The target is a RICIN domain-containing protein from an unclassified Streptomyces, possibly a single domain of it.

Target sequence: MAQLGTAATETRTEAIAARVDDLADWVRQIRLTTASVQNANSNRCLYVGWRTPDNNAPALQADCAPEYADQLWKFEPVAGGGYQIRNTHNSRCLVVSWRTPESGAPVTQIDCDPQYADQVWKL

Starting minibinder sequence: GLSLSESFRYFLAAPRRLIRALGEPIILTLPVRGRAFPLPLTANPEENDDALERFLDRIERERDADRAQ

In silico complex, binder last:
């Protein structure tokens, strides 16, 4: 009886890990940068209320303009796993409110506080 | 802790829940050394592994070009 693991999946994972290690100087720079988040269907870019100070303002999309800081996001790791997604303009974080845990609930903004799990994004 | 490769895969996989919350696939545009590197991501992990390999291919080509001058 031969016992075969998921060799193809494990080999792919190992090959990717080796490539990341080979490219480490370049890959590490990604963690220090900001990213735009473009909707692949509409080709428009994610932003949150570029002039509104209100918590709970909805995430919106606009024609992509990378010079606008409200379209740039930092993915900041949190102790214990996961990330906060911080807007570079207003320094607030993406959240789906704990009060609306259902599928389809809106993505909004809130003051960043990594103690609150509803603004921590995991796999 | 996590190895560099585990941390990197975890970082790139973090938008999966964001994609589900937004209801749409996304393209992350990541500036590295002043060049924009698009990474298309979906809720499907195998498609994301494919995209990750293509993203790494592009990073490698730019690194090699920098070395060759």
């Amino acid at each position: 009886m031969a016992q075969l693991g998921t060799a193809a999946t494990e080999t792919r994972t190992e090959a990717i890990a080796a490539r990341v290690d080979d490219l480490a100087d370049w890959v590490r720079q990604i963690r220090l940068t900001t990213a735009s988040v473009q909707n692949a269907n509409s080709n428009r870019c994610l932003y949150v209320g570029w002039r509104t100070p209100d918590n709970n303002a909805p995430a919106l999309q606009a024609d992509c303009a990378p010079e606008y800081a409200d379209q740039l996001w930092k993915f900041e790791p949190v102790a214990g796993g996961g990330y906060q997604i911080r807007n570079t303009h207003n320094s607030r974080c993406l959240v789906v409110s704990w009060r609306t845990p259902e599928s389809g609930a809106p993505v909004t903004q809130i003051d960043c506080d990594p103690q609150y799990a509803d603004q921590v994004w995991k796999l | 802790g996590l190895s560099l490769s585990e941390s990197f895969r975890y970082f790139l996989a973090a938008p999966r829940r964001l994609i589900r919350a937004l209801g749409e696939p996304i393209i992350l545009t990541l500036p590295v050394r002043g060049r924009a590197f698009p990474l298309p991501l979906t809720a499907n992990p195998e498609e994301n592994d494919d995209a990750l390999e293509r993203f790494l291919d592009r990073i490698e080509r730019e690194r090699d070009a920098d070395r060759a001058q």

All structures and binding outcomes described here are computed predictions, not measurements.

## Mutant 1: L30R+R35T

Binder Leu30, in the first strand, rests against target Ile30, while binder Arg35, in the second strand, has no steady partner. Predicted affinity declines from the starting design, which remains the current lead. The mutant cannot be docked with confidence. Putting a charge at a hydrophobic contact is a plausible cause, though R35T may contribute.

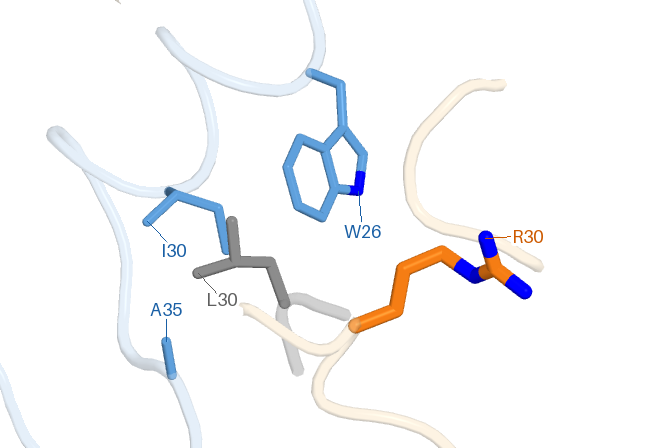
L30R near target Trp26, Ile30 and Ala35, with the old side chain gray, the new one orange and target residues blue. Only one of the repeated predictions is pictured each time, with dashes for its possible hydrogen bonds; the description keeps to bonds found in a majority of the models.

## Mutant 2: P31E+L52S

The binder's first-strand Pro31 touches target Thr33, and its second-helix Leu52 touches target Ile16. For this variant, binding probably deteriorates, and the pair is dropped. No reliable pose emerges. Serine may be too polar beside Ile16, but the two effects cannot be separated here.

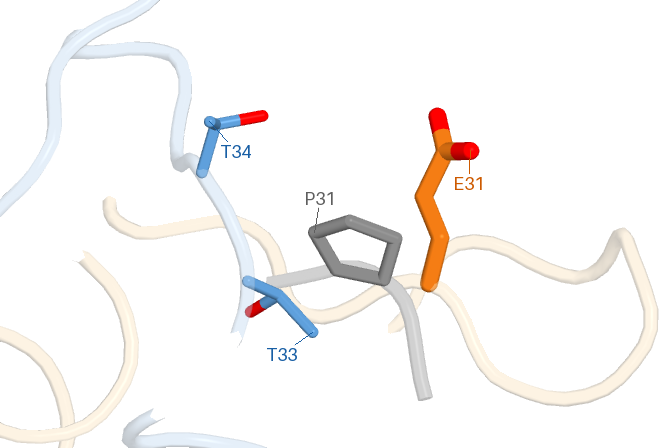
P31E laid onto the earlier design's pose, beside target Thr33 and Thr34.

## Mutant 3: F55K

Phe55, in the binder's second helix, lies against target Ile30. F55K likely disfavors complex formation and is discarded. The model finds no convincing binding mode, presumably because a flexible, charged lysine cannot replace the ring's nonpolar surface.

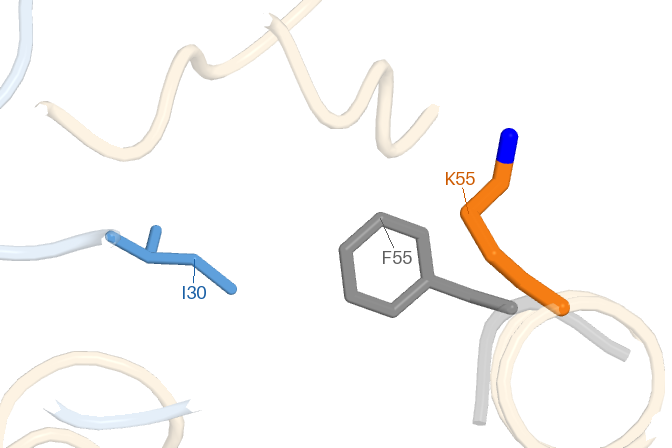
F55K beside target Ile30.

## Mutant 4: S7E+E24Q

Ser7, in the binder's first helix, grazes target Arg31, and the binder's loop residue Glu24 meets target Asn39. Predicted affinity improves, making this the current lead. Glu7 forms a salt bridge with Arg31 and a backbone hydrogen bond to target Tyr83, while Gln24 keeps the Asn39 contact. The new charge pair may explain the gain, although neither substitution is tested alone.

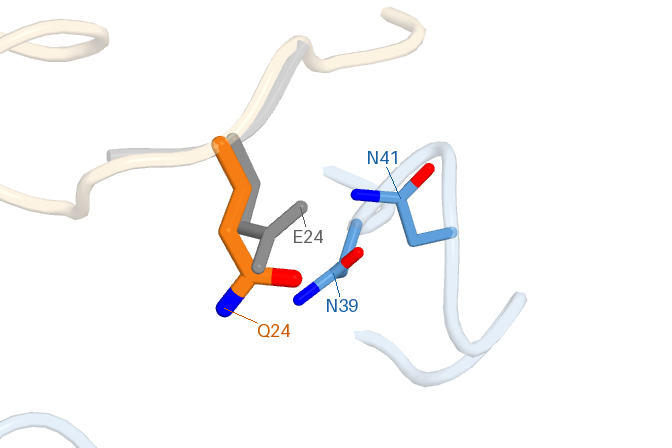
E24Q with target Asn39 and Asn41.

## Mutant 5: Y10R+P31E

Binder Tyr10, in the first helix, contacts target Gly81 and Tyr83. Binder Pro31 now touches target Thr33 and Thr34, with a backbone hydrogen bond to Thr33. For this variant, binding probably improves, and both substitutions join the current lead.

Arg10 only brushes Tyr83, and Glu31 retains the hydrogen bond. Binder Leu30 also reaches Thr33, and binder Phe37 reaches target Trp26. Glutamate may suit the strand because it has the backbone NH that proline lacks, though the credit cannot be divided. Its acceptance points to L52S as mutant 2's problem, albeit in a different background.

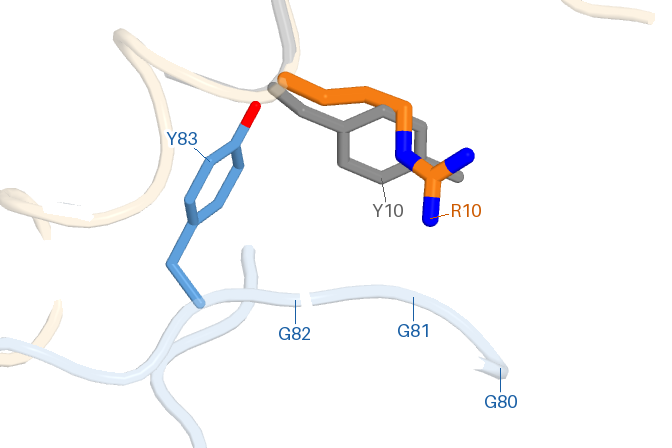
Y10R with target Gly80, Gly81, Gly82 and Tyr83.

## Mutant 6: F11M+R33Y

The binder's first-helix Phe11 sits against target Ile30, Phe75 and Tyr83. Its loop residue Arg33 contacts target Trp26 and hydrogen-bonds to target Gln29. F11M+R33Y likely disfavors complex formation strongly and is rejected. The placement becomes uncertain. Methionine may fill the aromatic site poorly, or tyrosine may be unable to stand in for arginine.

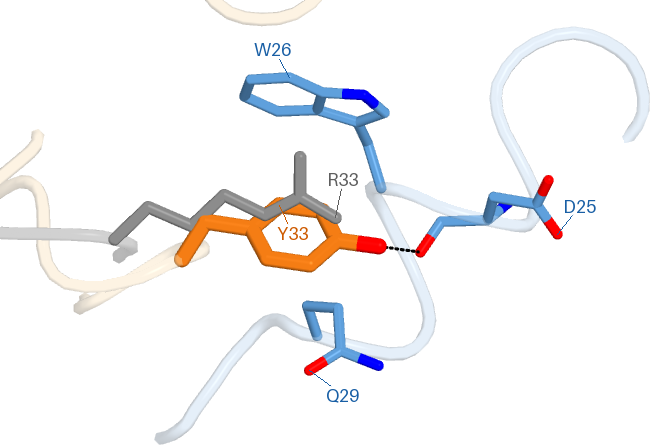
R33Y with target Asp25, Trp26 and Gln29.

## Mutant 7: L28A+R33L

Binder Leu28, in the first strand, covers target Val37 and Phe75, while binder Arg33 engages target Trp26 and Gln29. Predicted affinity falls far below that of the current lead, which stays. No dependable complex is modelled. Alanine could leave a hydrophobic gap, and leucine lacks arginine's polar tip. Both Arg33 replacements fare badly, but each comes with another suspect.

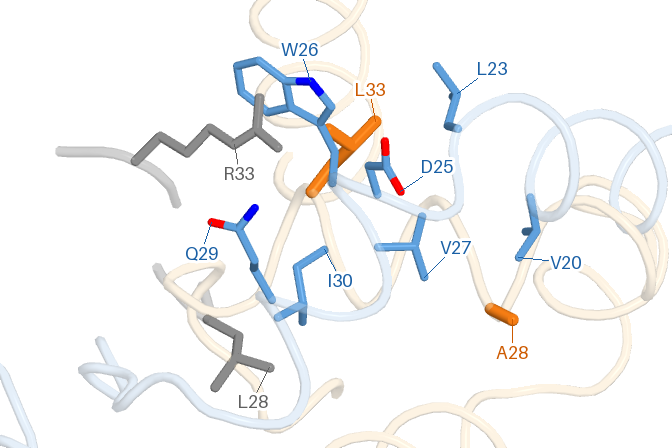
R33L and L28A laid onto the earlier design's pose, with target residues including Trp26, Gln29 and Ile30.

## Mutant 8: P15A

Pro15 lies within the binder's first helix and touches target Phe75. For the P15A variant, binding probably improves greatly, and it becomes the current lead.

Ala15 has no steady target contact, so the benefit appears indirect. Proline interrupts helical hydrogen bonding, and alanine may let the helix settle better. Binder Glu31 gains a backbone hydrogen bond with target Thr34, and binder Ser5 gains one to target Asp21, although binder Arg33 loses its bond to target Gln29.

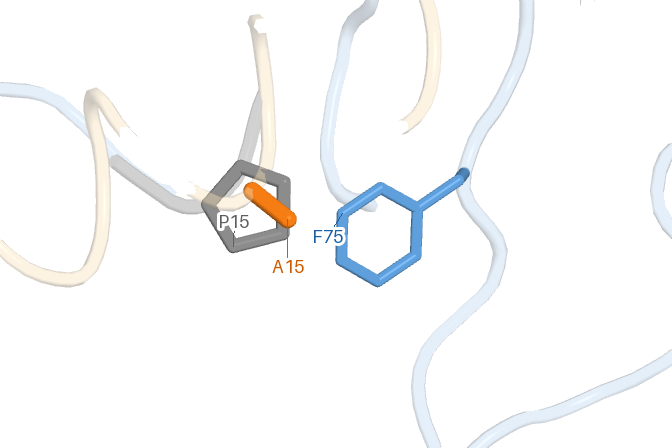
P15A beside target Phe75.

## Mutant 9: R17W+V32T

The binder's first-helix Arg17 spans target Trp121, Lys122 and Leu123, and its first-strand Val32 meets target Trp26 and Gln29. R17W+V32T likely disfavors complex formation sharply and is not kept.

Trp17 retains only Trp121. Thr32 hydrogen-bonds to the Trp26 backbone and touches target Ile30, but binder Phe8 and Phe11 both lose Ile30. The bulky indole may displace the helix, though threonine could share the blame.

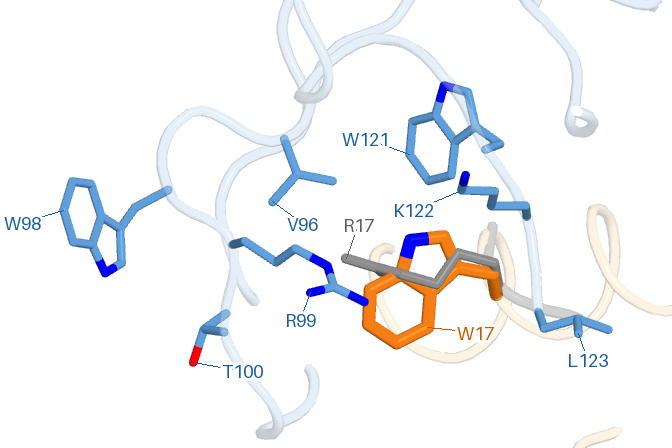
R17W with target residues including Trp121, Lys122 and Leu123.

## Mutant 10: E62Q

Glu62, in the binder's second helix, leans on target Trp26. Predicted affinity shows no real departure from the current lead, which is retained. Gln62 makes the same contact, suggesting that the charge matters little here.

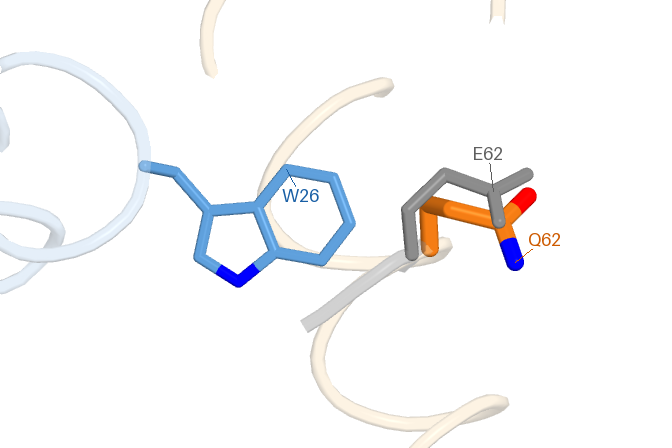
E62Q beside target Trp26.

## Mutant 11: D50R

Asp50, in the same binder helix, forms a salt bridge with target Arg12. For the D50R variant, binding probably persists about unchanged, and Asp50 stays. Arg50 places a like charge near Arg12 at no evident cost. Perhaps water screens this site, or long side chains can bend apart.

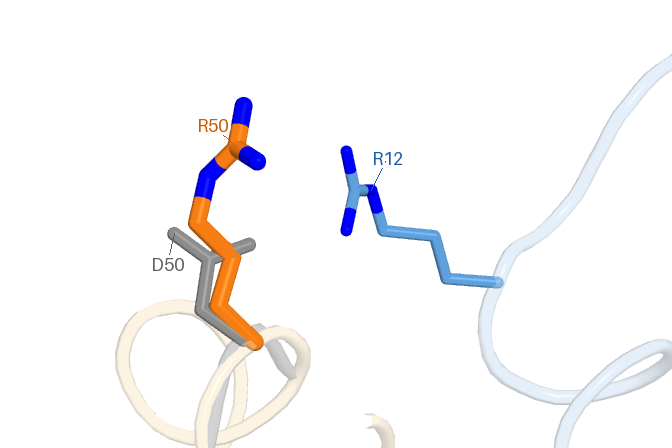
D50R beside target Arg12.

## Mutant 12: I27F+R63A

The binder's first-strand Ile27 touches target Gln38 and pairs with its backbone. Binder Arg63, in the second helix, forms a salt bridge and a hydrogen bond with target Asp22 and lies over target Leu23 and Trp26. I27F+R63A likely disfavors complex formation severely and is set aside.

The mutant has no trustworthy pose. Alanine cannot supply arginine's charge or reach, and phenylalanine may disturb the strand pairing. Either could account for the drop.

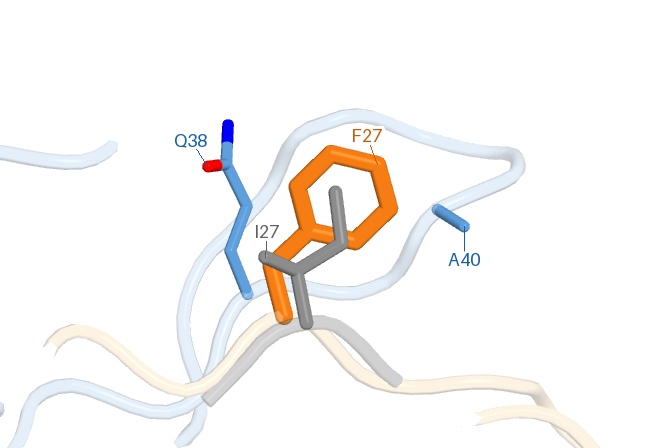
I27F with target Gln38 and Ala40.

## Mutant 13: L52A+E60R

In the binder's second helix, Leu52 contacts target Ile16. Binder Glu60 touches target Leu23 and forms a salt bridge with target Arg19, but also sits near the negative target Asp22. Predicted affinity improves, and the pair enters the current lead.

Ala52 scarcely reaches Ile16, which binder Phe8 now contacts. Arg60 keeps Leu23, while binder Glu53 picks up a salt bridge with Arg19. Relief of the repulsion from Asp22 may help, as may the repacking around Ile16. Alanine is less polar and more helix-friendly than the serine tried earlier, which could explain why it is tolerated.

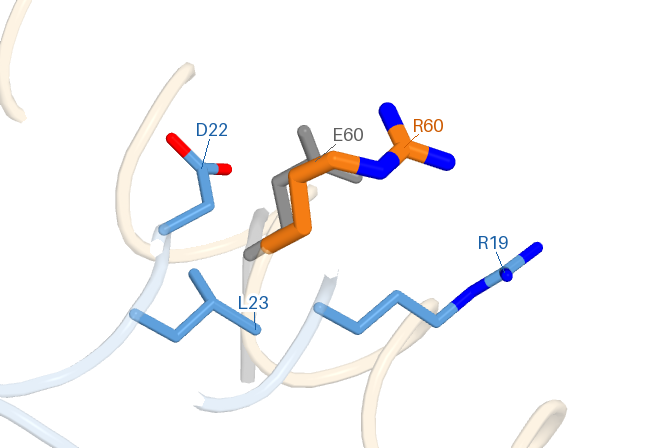
E60R with target Arg19, Asp22 and Leu23.

## Mutant 14: P25Q+F37M

The binder's loop residue Pro25 nestles against target Ala40 and Asn41, with a backbone hydrogen bond to Ala40. Its second-strand Phe37 contacts target Trp26. For this variant, binding probably deteriorates greatly, so neither change is kept. Docking gives no clear answer. Proline's rigidity may position the adjoining strand, and methionine may be a poor replacement for an aromatic partner to Trp26.

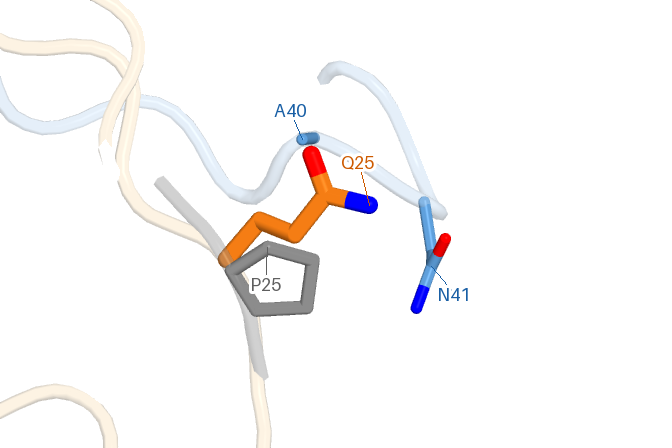
P25Q laid onto the earlier design's pose, beside target Ala40 and Asn41.

## Mutant 15: R17K+L56K

Binder Arg17 contacts target Trp121 and Lys122, while binder Leu56, in the second helix, fits against target Arg19, Val20 and Leu23. R17K+L56K likely disfavors complex formation, and the current lead stands.

Lys17 touches Trp121 and target Leu123 and hydrogen-bonds to the Lys122 backbone. Lys56 trades leucine's partners for target Trp26, and binder Leu4 loses Val20. A charge probably sits poorly on this largely nonpolar patch, though R17K is not cleared.

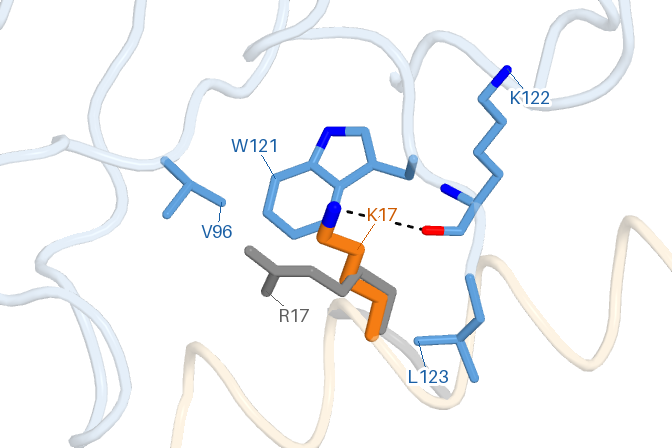
R17K with target Val96, Trp121, Lys122 and Leu123.

## Mutant 16: L56I

This substitution changes only the branching of binder Leu56, which contacts target Arg19, Val20 and Leu23. Predicted affinity declines from the current lead, so leucine stays. Ile56 keeps Arg19 and Val20 but misses Leu23, and binder Phe8 loses target Ile16. The site seems to need leucine's shape as well as its hydrophobicity.

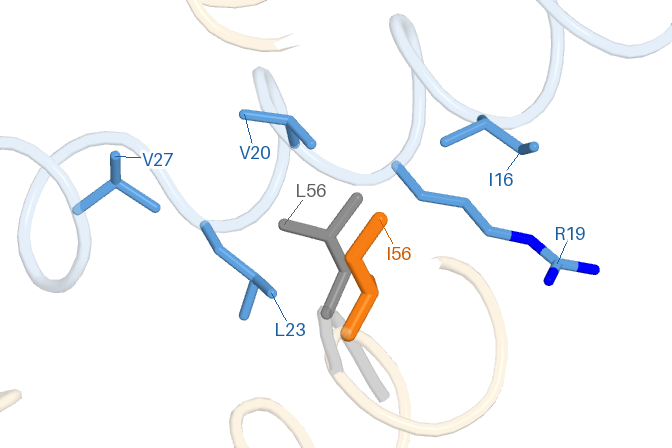
L56I with target residues including Arg19, Val20 and Leu23.

## Mutant 17: F55G

The binder's second-helix Phe55 still rests on target Ile30. For the F55G variant, binding probably deteriorates severely, and it is rejected. No credible pose is found. Glycine removes the side chain and may loosen the helix. Together with F55K, this suggests a need for nonpolar bulk.

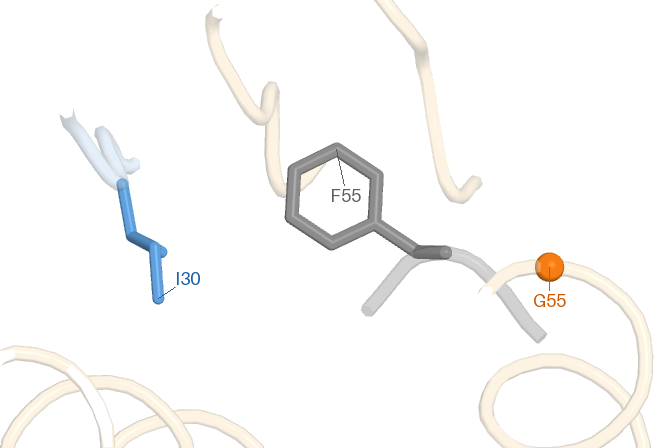
F55G beside target Ile30.

## Mutant 18: R17E+I27S

Binder Arg17 lies along target Trp121 and Lys122, and binder Ile27 touches and pairs with target Gln38. R17E+I27S likely disfavors complex formation strongly and is dropped. The binder's position is left unresolved. Serine may support the strand less well than isoleucine, and glutamate may lie poorly against Trp121. Neither position is ever changed alone, so both explanations remain tentative.

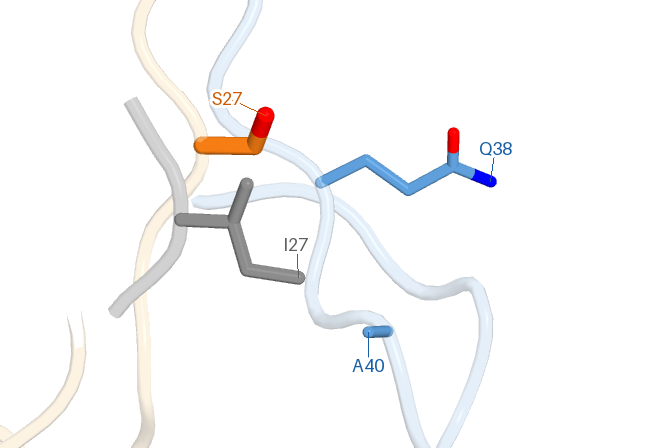
I27S with target Gln38 and Ala40.

## What the predictions favor

The best design is mutant 13, which carries S7E+Y10R+P15A+E24Q+P31E+L52A+E60R. It has a confidently modelled interface and is predicted to bind far better than the starting design.

Final sequence: GLSLSEEFRRFLAAARRLIRALGQPIILTLEVRGRAFPLPLTANPEENDDAAERFLDRIRRERDADRAQ

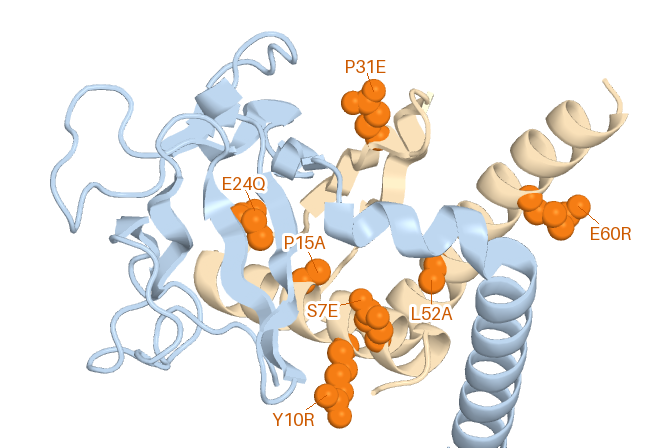
The final complex, with the target pale blue, the binder pale orange and side chains that differ from the start as orange spheres.

The predictions favor hydrophobic coverage of the target helix from Ile16 to Ile30. The clearest preferences are binder Phe55 against target Ile30 and binder Leu56 against target Val20 and Leu23. Binder Phe11 and Leu28 extend that coverage to target Phe75, and binder Phe37 meets target Trp26, though evidence for these comes only from paired substitutions.

The models also favor a binder strand, from Pro25 to Glu31, whose backbone pairs with target Thr34, Ser36, Gln38 and Ala40. Alanine is strongly preferred to proline at binder position 15, inside the first helix.

Around these contacts, the best design matches binder Glu7 to target Arg31, binder Glu53 to target Arg12 and Arg19, and binder Arg63 to target Asp22. Binder Arg17 and Arg33 lie against target Trp121 and Trp26, respectively, and are best left in place on present evidence. Charge appears to matter little at binder positions 50 and 62. The predictions argue against putting charges on the hydrophobic contacts, stripping the bulk from binder position 55, or reshaping the leucine at 56.